Substitutions in a minibinder against succinyl-CoA ligase

The starting design was a 65-residue minibinder that laid two helices and the following loop against the alpha chain of bacterial ADP-forming succinyl-CoA ligase. All structures and binding effects described here, however plausible, were computed and never measured.

Target sequence: MSVFIDKNTKVMVQGITGSTALFHTKQMLDYGTKIVAGVTPGKGGQVVEGVPVFNTVEEAKNETGATVSVIYVPAPFAADSILEAADADLDMVICITEHIPVLDMVKVKRYLQGRKTRLVGPNCPGVITADECKMVLCLAIFTKKVMLV

Starting design: MSERLREWLRVLREQARRMIRDLGVARYRRGMSEFLDYYAGDDFGPDELAFIRRAFEEFAEELAA

Predicted starting complex, target first:
């Protein structure tokens, strides 16, 4: 996998069952992003917006081939979600969550040193590959609608 | 205790194990109420939620030892 995100990139959503994640999952699916799995501990076996949900990132990766994660997990637990994705050797993690404790992120960055997993964020509007893939916060979607529609 | 609750707690105990290992028990404890709200959602009634909260506290004690 190159560092380039495109229409063929298989994406999982960590925290998919939360209301914020549900909204953005629908928006990303409507855009054409290939969301193949969700991850919410304790919710494995459920289906959300046609997306199978798994208890762990590793299960999701093994069952679907997803190589990228978008994290909508609440701030107190977002660092754990990043570490889980790195443990599963995902190529990239995009963390949308705001207000993650600074000490948590110090531990995350130390853990990621020397690992292949690339972290985008936290507290970022998302990643978009023009006309192919979007993993974004609500504001980026609104901006595109205003400019292009 | 229902089979649904038992299986749910088994999965969440493994989540707690990883979080405590990597981020520390103090961090886990500080987020416990939000952790409950997020992962339990509307799936459980008040008596079940009280039981779950006690279980999360027990996870912290056992897994930090």
């Amino acid at each position: 996998m190159s560092v380039f995100i495109d229409k063929n990139t298989k994406v999982m959503v960590q925290g998919i069952t939360g209301s914020t994640a549900l909204f953005h999952t629908k928006q990303m699916l409507d855009y054409g992003t290939k969301i193949v799995a969700g991850v919410t501990p304790g919710k494995g076996g459920q289906v959300v917006e046609g997306v199978p949900v798994f208890n762990t990132v590793e299960e999701a990766k093994n069952e679907t081939g997803a190589t990228v994660s978008v994290i909508y997990v609440p701030a107190p637990f977002a660092a754990d979600s990043i570490l889980e994705a790195a443990d599963a050797d995902l190529d990239m993690v995009i963390c949308i969550t705001e207000h993650i404790p600074v000490l948590d992120m110090v531990k995350v960055k130390r853990y990621l040193q020397g690992r292949k997993t690339r972290l985008v964020g936290p507290n970022c509007p998302g990643v978009i590959t023009a006309d192919e893939c979007k993993m974004v916060l609500c504001l980026a979607i609104f901006t595109k609608k205003v400019m292009l529609v | 205790m229902s089979e649904r609750l038992r299986e749910w707690l088994r999965v969440l105990r493994e989540q707690a194990r990883r979080m405590i290992r990597d981020l520390g028990v103090a961090r886990y404890r500080r987020g416990m109420s939000e952790f409950l709200d997020y992962y339990a959602g509307d799936d459980f009634g008040p008596d079940e939620l009280a039981f779950i909260r006690r279980a999360f506290e027990e996870f912290a004690e056992e897994l930090a030892a």

The binder's first helix ran from the target's Pro41 and Gly42 to a helix bearing the acidic Asp80, Glu84 and Asp87. Its second helix covered the target's Pro74, Pro76 and Phe77 and reached Asp104. Each mutant was compared with the parent, the best design up to that point, and substitutions always refer to the binder.

Mutant 1. R18F/R21H/Y39S greatly reduced predicted binding. In the parent's first helix, Arg18 had formed salt bridges with the target's Asp80 and Glu84, and Arg21 with Asp87. Tyr39, in the second helix, had rested on the target's Thr40 and Pro41. The mutant could not be placed reliably, and the three changes could not be separated.

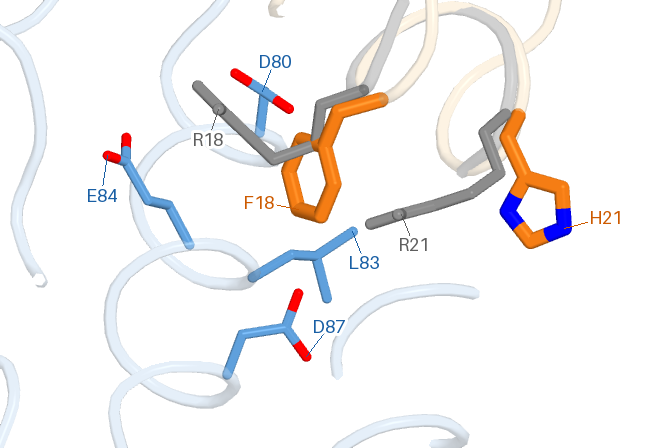
R18F and R21H are overlaid on the parent's pose near target Asp80, Glu84 and Asp87, with old side chains gray, new ones orange and target residues blue. Dashes in these pictures mark polar contacts in a single prediction; a bond that most other predictions lack is treated as absent in the text.

Mutant 2. R18A/R27E ranked far worse, with no dependable pose. Alanine removed the charge at position 18. In the second helix, Arg27 had hydrogen-bonded to the target's Pro76 backbone and paired with Asp104, which a glutamate would probably repel.

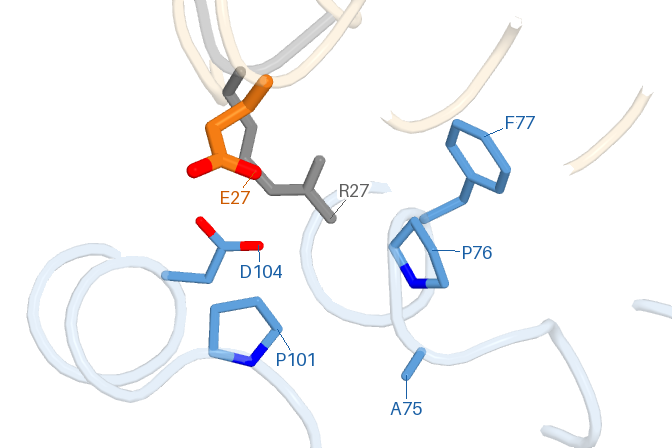
R27E is overlaid on the parent's pose beside target Pro76, Phe77 and Asp104.

Mutant 3. With E7R/F35G/L36V, the modelled interface improved. Positions 7 and 36 made no lasting target contact before or after. Phe35 had lain against the target's Phe77, which Gly35 only grazed, and the binder's Tyr39 now packed there, perhaps using the freed space. The binder's Gln15 lost its hydrogen bond to target Asp80. No single change could be credited, and all three passed into the new parent.

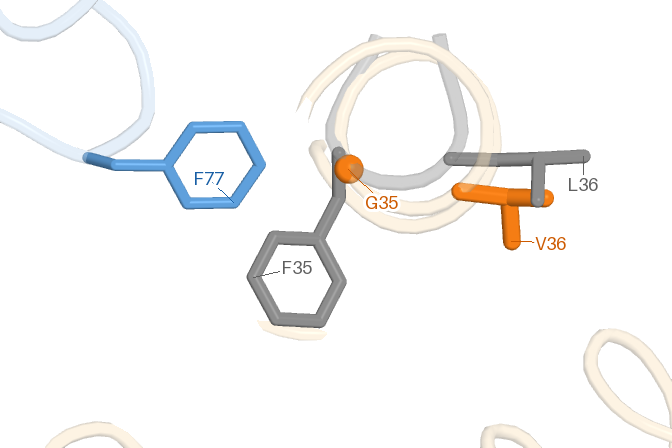
F35G and L36V are shown with target Phe77.

Mutant 4. W8F/D22V improved predicted binding and became the parent. Phe8 lay on the target's Gly42, as tryptophan had. Further along the first helix, Asp22 had touched the target's Leu83 while sitting near the like-charged Asp87. Val22 kept Leu83 and added Tyr111, so a nonpolar side chain plausibly suited this spot, although it was not tested alone. The binder's Arg18 also gained target Leu83, while Arg21 lost its salt bridge.

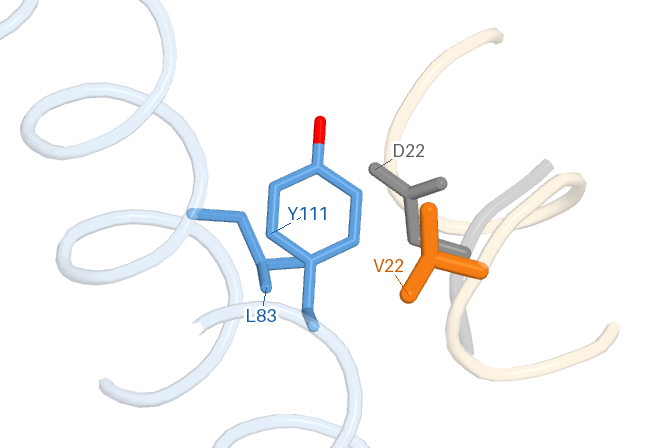
D22V is shown beside target Leu83 and Tyr111.

Mutant 5. The predicted effect of F8Y/R18D/M19Q was strongly negative, and no trustworthy pose emerged. Aspartate at 18 would have faced the target's Asp80 and Glu84 with their own charge. The other substitutions added polarity where Phe8 had covered target Gly42 and Met19 had lain on target Phe77 and Asp80.

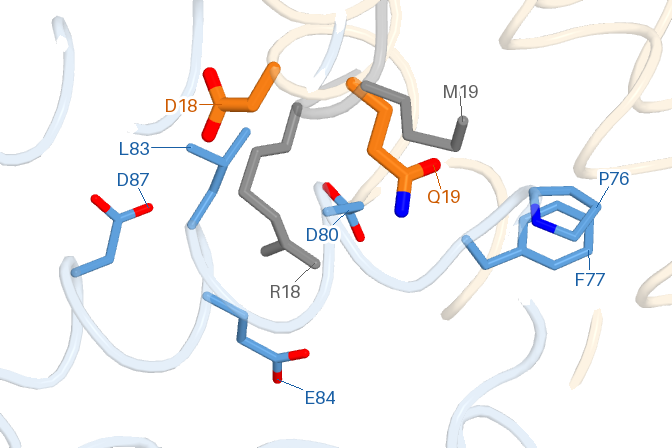
R18D and M19Q are overlaid on the parent's pose near target Phe77, Asp80 and Glu84.

Mutant 6. M19R alone ranked far worse. Arginine kept methionine's contacts with target Phe77 and Asp80 and added a hydrogen bond to the Pro76 backbone. However, the binder's Arg27 lost its own bond and packing there, and Tyr39 left target Thr40. The long, charged side chain seemed to disturb its neighbours, without forming a salt bridge to Asp80.

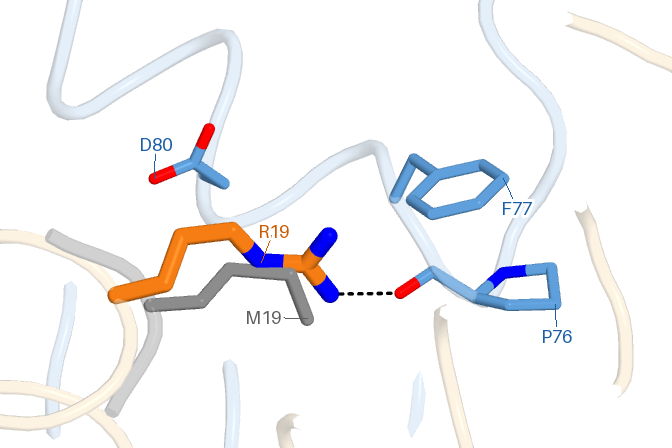
M19R is shown among target Pro76, Phe77 and Asp80.

Mutant 7. Under Q15I/M19R, the modelled interface deteriorated sharply. Ile15 packed on the target's Pro41, which glutamine had only brushed. Arg19 again took over the bond to the target's Pro76 backbone from Arg27, and this time lost Phe77. The binder's Leu12 and Leu23 also shed contacts. Given mutant 6, arginine was the likelier cause.

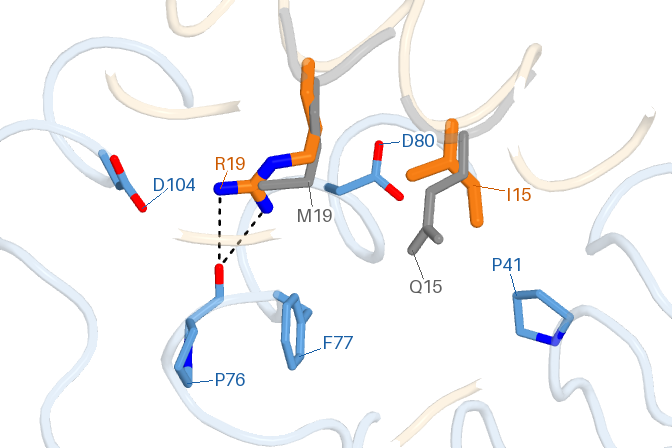
Q15I and M19R are shown with target Pro41, Pro76, Phe77 and Asp80.

Mutant 8. L12I/L23V reduced predicted binding by a wide margin. Ile12 scarcely reached the target's Pro41, where leucine had packed. Leu23 had nestled among the target's Ala79, Asp80, Leu83 and Lys107, whereas Val23 packed only on Asp104, though it kept the backbone hydrogen bond to Lys107. These beta-branched side chains probably filled both sites poorly.

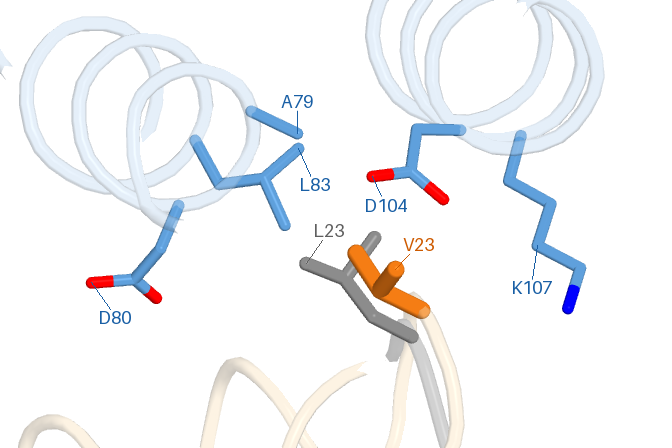
L23V is shown among target Ala79, Asp80, Leu83, Asp104 and Lys107.

Mutant 9. R18Y/D43W ranked far below the parent and could not be positioned with confidence. Both substitutions traded a salt-bridging residue for an aromatic one. Arg18 had paired with the target's Asp80 and Glu84, and Asp43, in the binder's loop, with the target's Lys43.

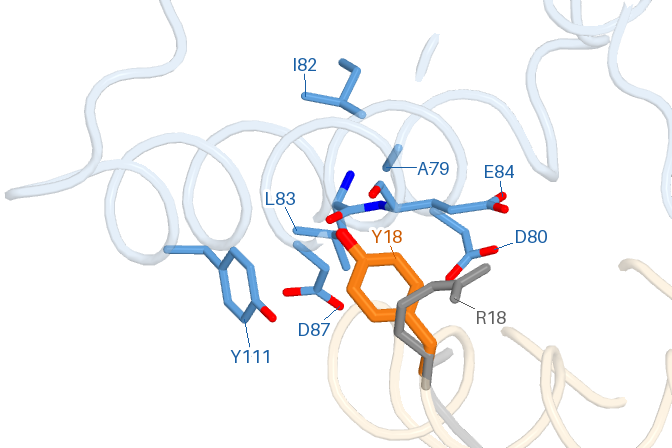
R18Y is overlaid on the parent's pose near target Asp80, Leu83, Glu84 and Asp87.

Mutant 10. For R27N/D43Q, the predicted effect was positive, and both were carried forward. Asn27 gave up arginine's contacts with target Pro76 and replaced the salt bridge to Asp104 with a hydrogen bond. Gln43 bonded to the target's Gly42 backbone and lay against its Lys43, while the binder's Asp42 took over the salt bridge to that lysine. Neutral amides apparently sufficed at both sites, though their separate contributions were unknown.

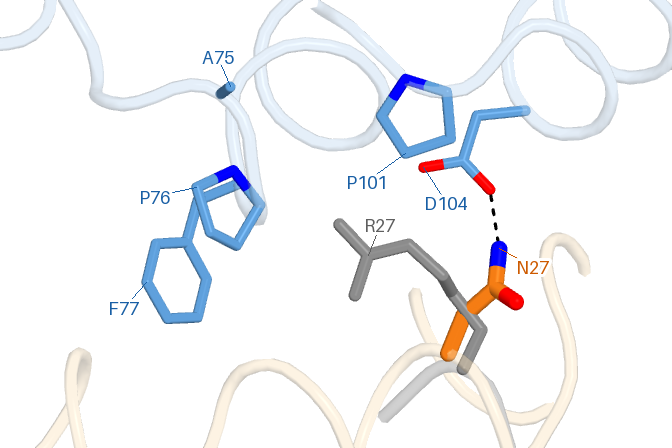
R27N is shown near target Pro76 and Asp104.

Mutant 11. L12F/Q15K/L23F left predicted binding essentially unchanged, and the parent stayed. Phe12 shifted from the target's Pro41 to Phe77, and Lys15 formed a salt bridge with target Asp80. Phe23 extended its packing to target Asp104 and Val108 but lost the backbone bond to Lys107, and the binder's Tyr39 left target Thr40. Gains and losses may have cancelled.

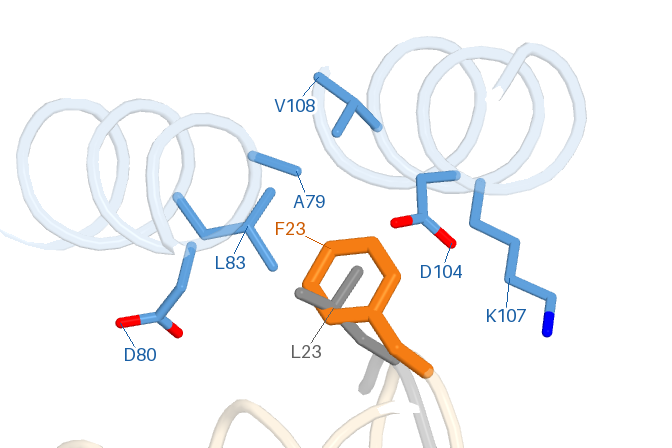
L23F is shown among target Ala79, Asp80, Leu83, Asp104, Lys107 and Val108.

Mutant 12. Y28F ranked worse. This second-helix position had no persistent contact with the target, with or without its hydroxyl, so the contacts did not explain the result.

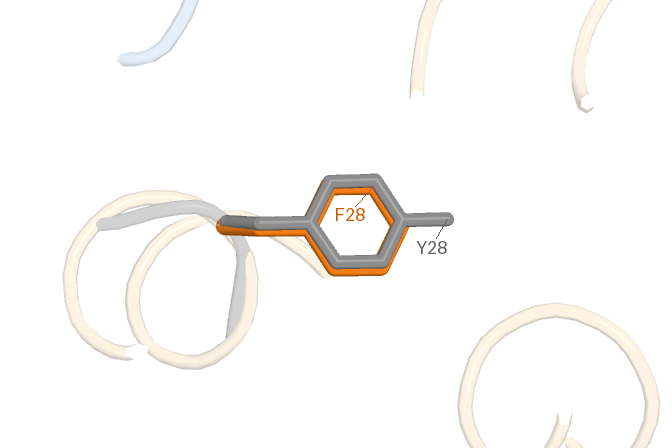
Y28F is shown with no target residue close enough to be drawn.

Mutant 13. Y39D caused a large reduction in predicted binding. Tyrosine had spanned the target's Thr40, Pro41 and Phe77, while aspartate just skimmed Pro41. This lone substitution suggested that the largely nonpolar patch favored a broad ring over a short, charged side chain.

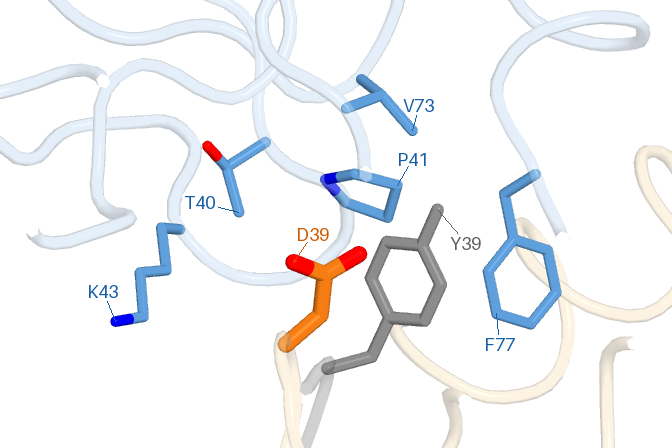
Y39D is shown with target Thr40, Pro41 and Phe77.

Mutant 14. Q15I, on its own, ranked better and was kept. Like glutamine, isoleucine only lightly touched the target's Pro41 and Asp80. Elsewhere, the binder's Phe8, Val11 and Glu34 gained target Pro41, Thr56 and Phe77 respectively, while Leu12, Met19 and Leu23 each lost a contact. The helices may have settled differently, but the contacts gave no clear reason. The result did support blaming Arg19 in mutant 7, though the parent had since changed.

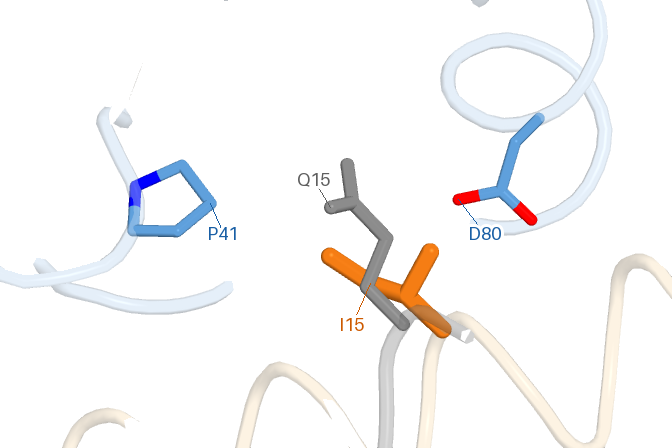
Q15I is shown near target Pro41 and Asp80.

Mutant 15. With M19R/G31L, predicted binding was reduced. Arg19 lay against the target's Asp80 as methionine had, still without a salt bridge. In the second helix, Leu31 packed on target Pro76 and Phe77, which glycine had hardly reached, but the binder's Glu34 lost Pro76 and Tyr39 lost Thr40. Arginine at 19 again accompanied lost contacts nearby, and leucine's own effect remained unknown.

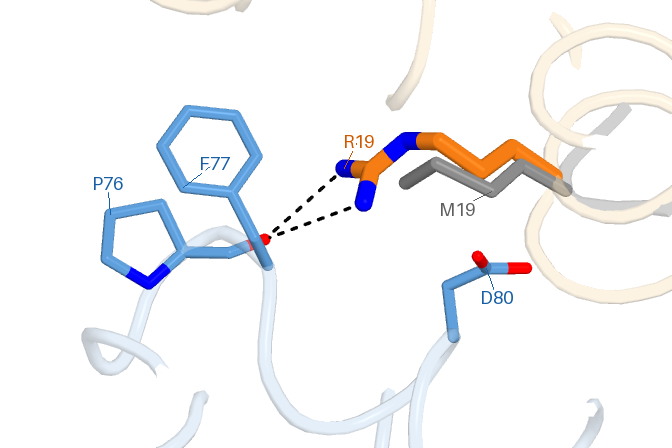
M19R is shown near target Pro76, Phe77 and Asp80.

Mutant 16. R18A/N27Q/Y38Q ranked much worse and yielded no credible pose. It removed Arg18's salt bridges, lengthened the amide that had bonded to target Asp104, and took away the ring that had covered target Pro74 and Phe77. Every mutant lacking Arg18 had lost its pose, although each carried other substitutions too.

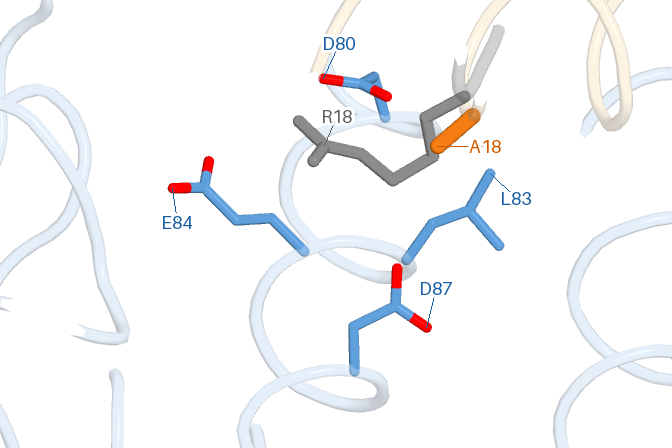
R18A is overlaid on the parent's pose near target Asp80, Leu83 and Glu84.

The best design was mutant 14, which carried E7R/W8F/Q15I/D22V/R27N/F35G/L36V/D43Q. It ranked far better than the start, and its interface was predicted with confidence.

Final design: MSERLRRFLRVLREIARRMIRVLGVANYRRGMSEGVDYYAGDQFGPDELAFIRRAFEEFAEELAA

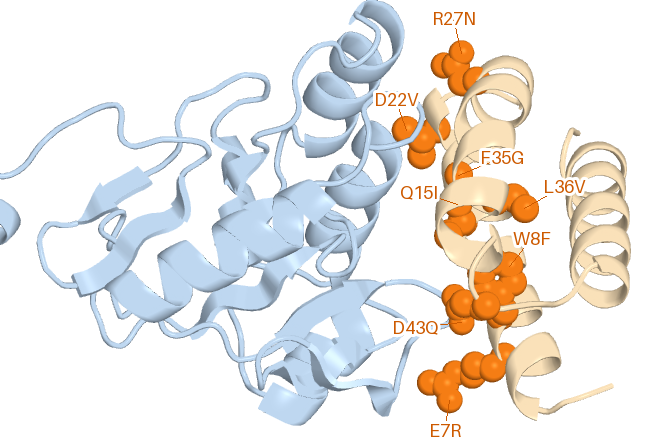
The final complex is shown with the target pale blue, the binder pale orange and the side chains that differ from the start as orange spheres.

Taken together, the predictions favored a binder with arginine at 18, facing the target's Asp80 and Glu84, and nonpolar packing around it. That meant methionine at 19, valine at 22 against target Leu83 and Tyr111, and leucine at 23 against target Leu83 and Lys107. Tyrosine at 39 covered target Thr40, Pro41 and Phe77, flanked by the binder's Phe8 and Tyr38, and isoleucine was preferred to glutamine at 15. At the edges, amides at 27 and 43 and the binder's Asp42 served the target's Asp104 and its loop around Lys43.

The predictions most clearly disfavored arginine at 19, aspartate at 39 and phenylalanine at 28. On the weaker evidence of combined substitutions, they also argued against replacing Arg18, shortening Leu23 or placing acidic side chains opposite the target's acids.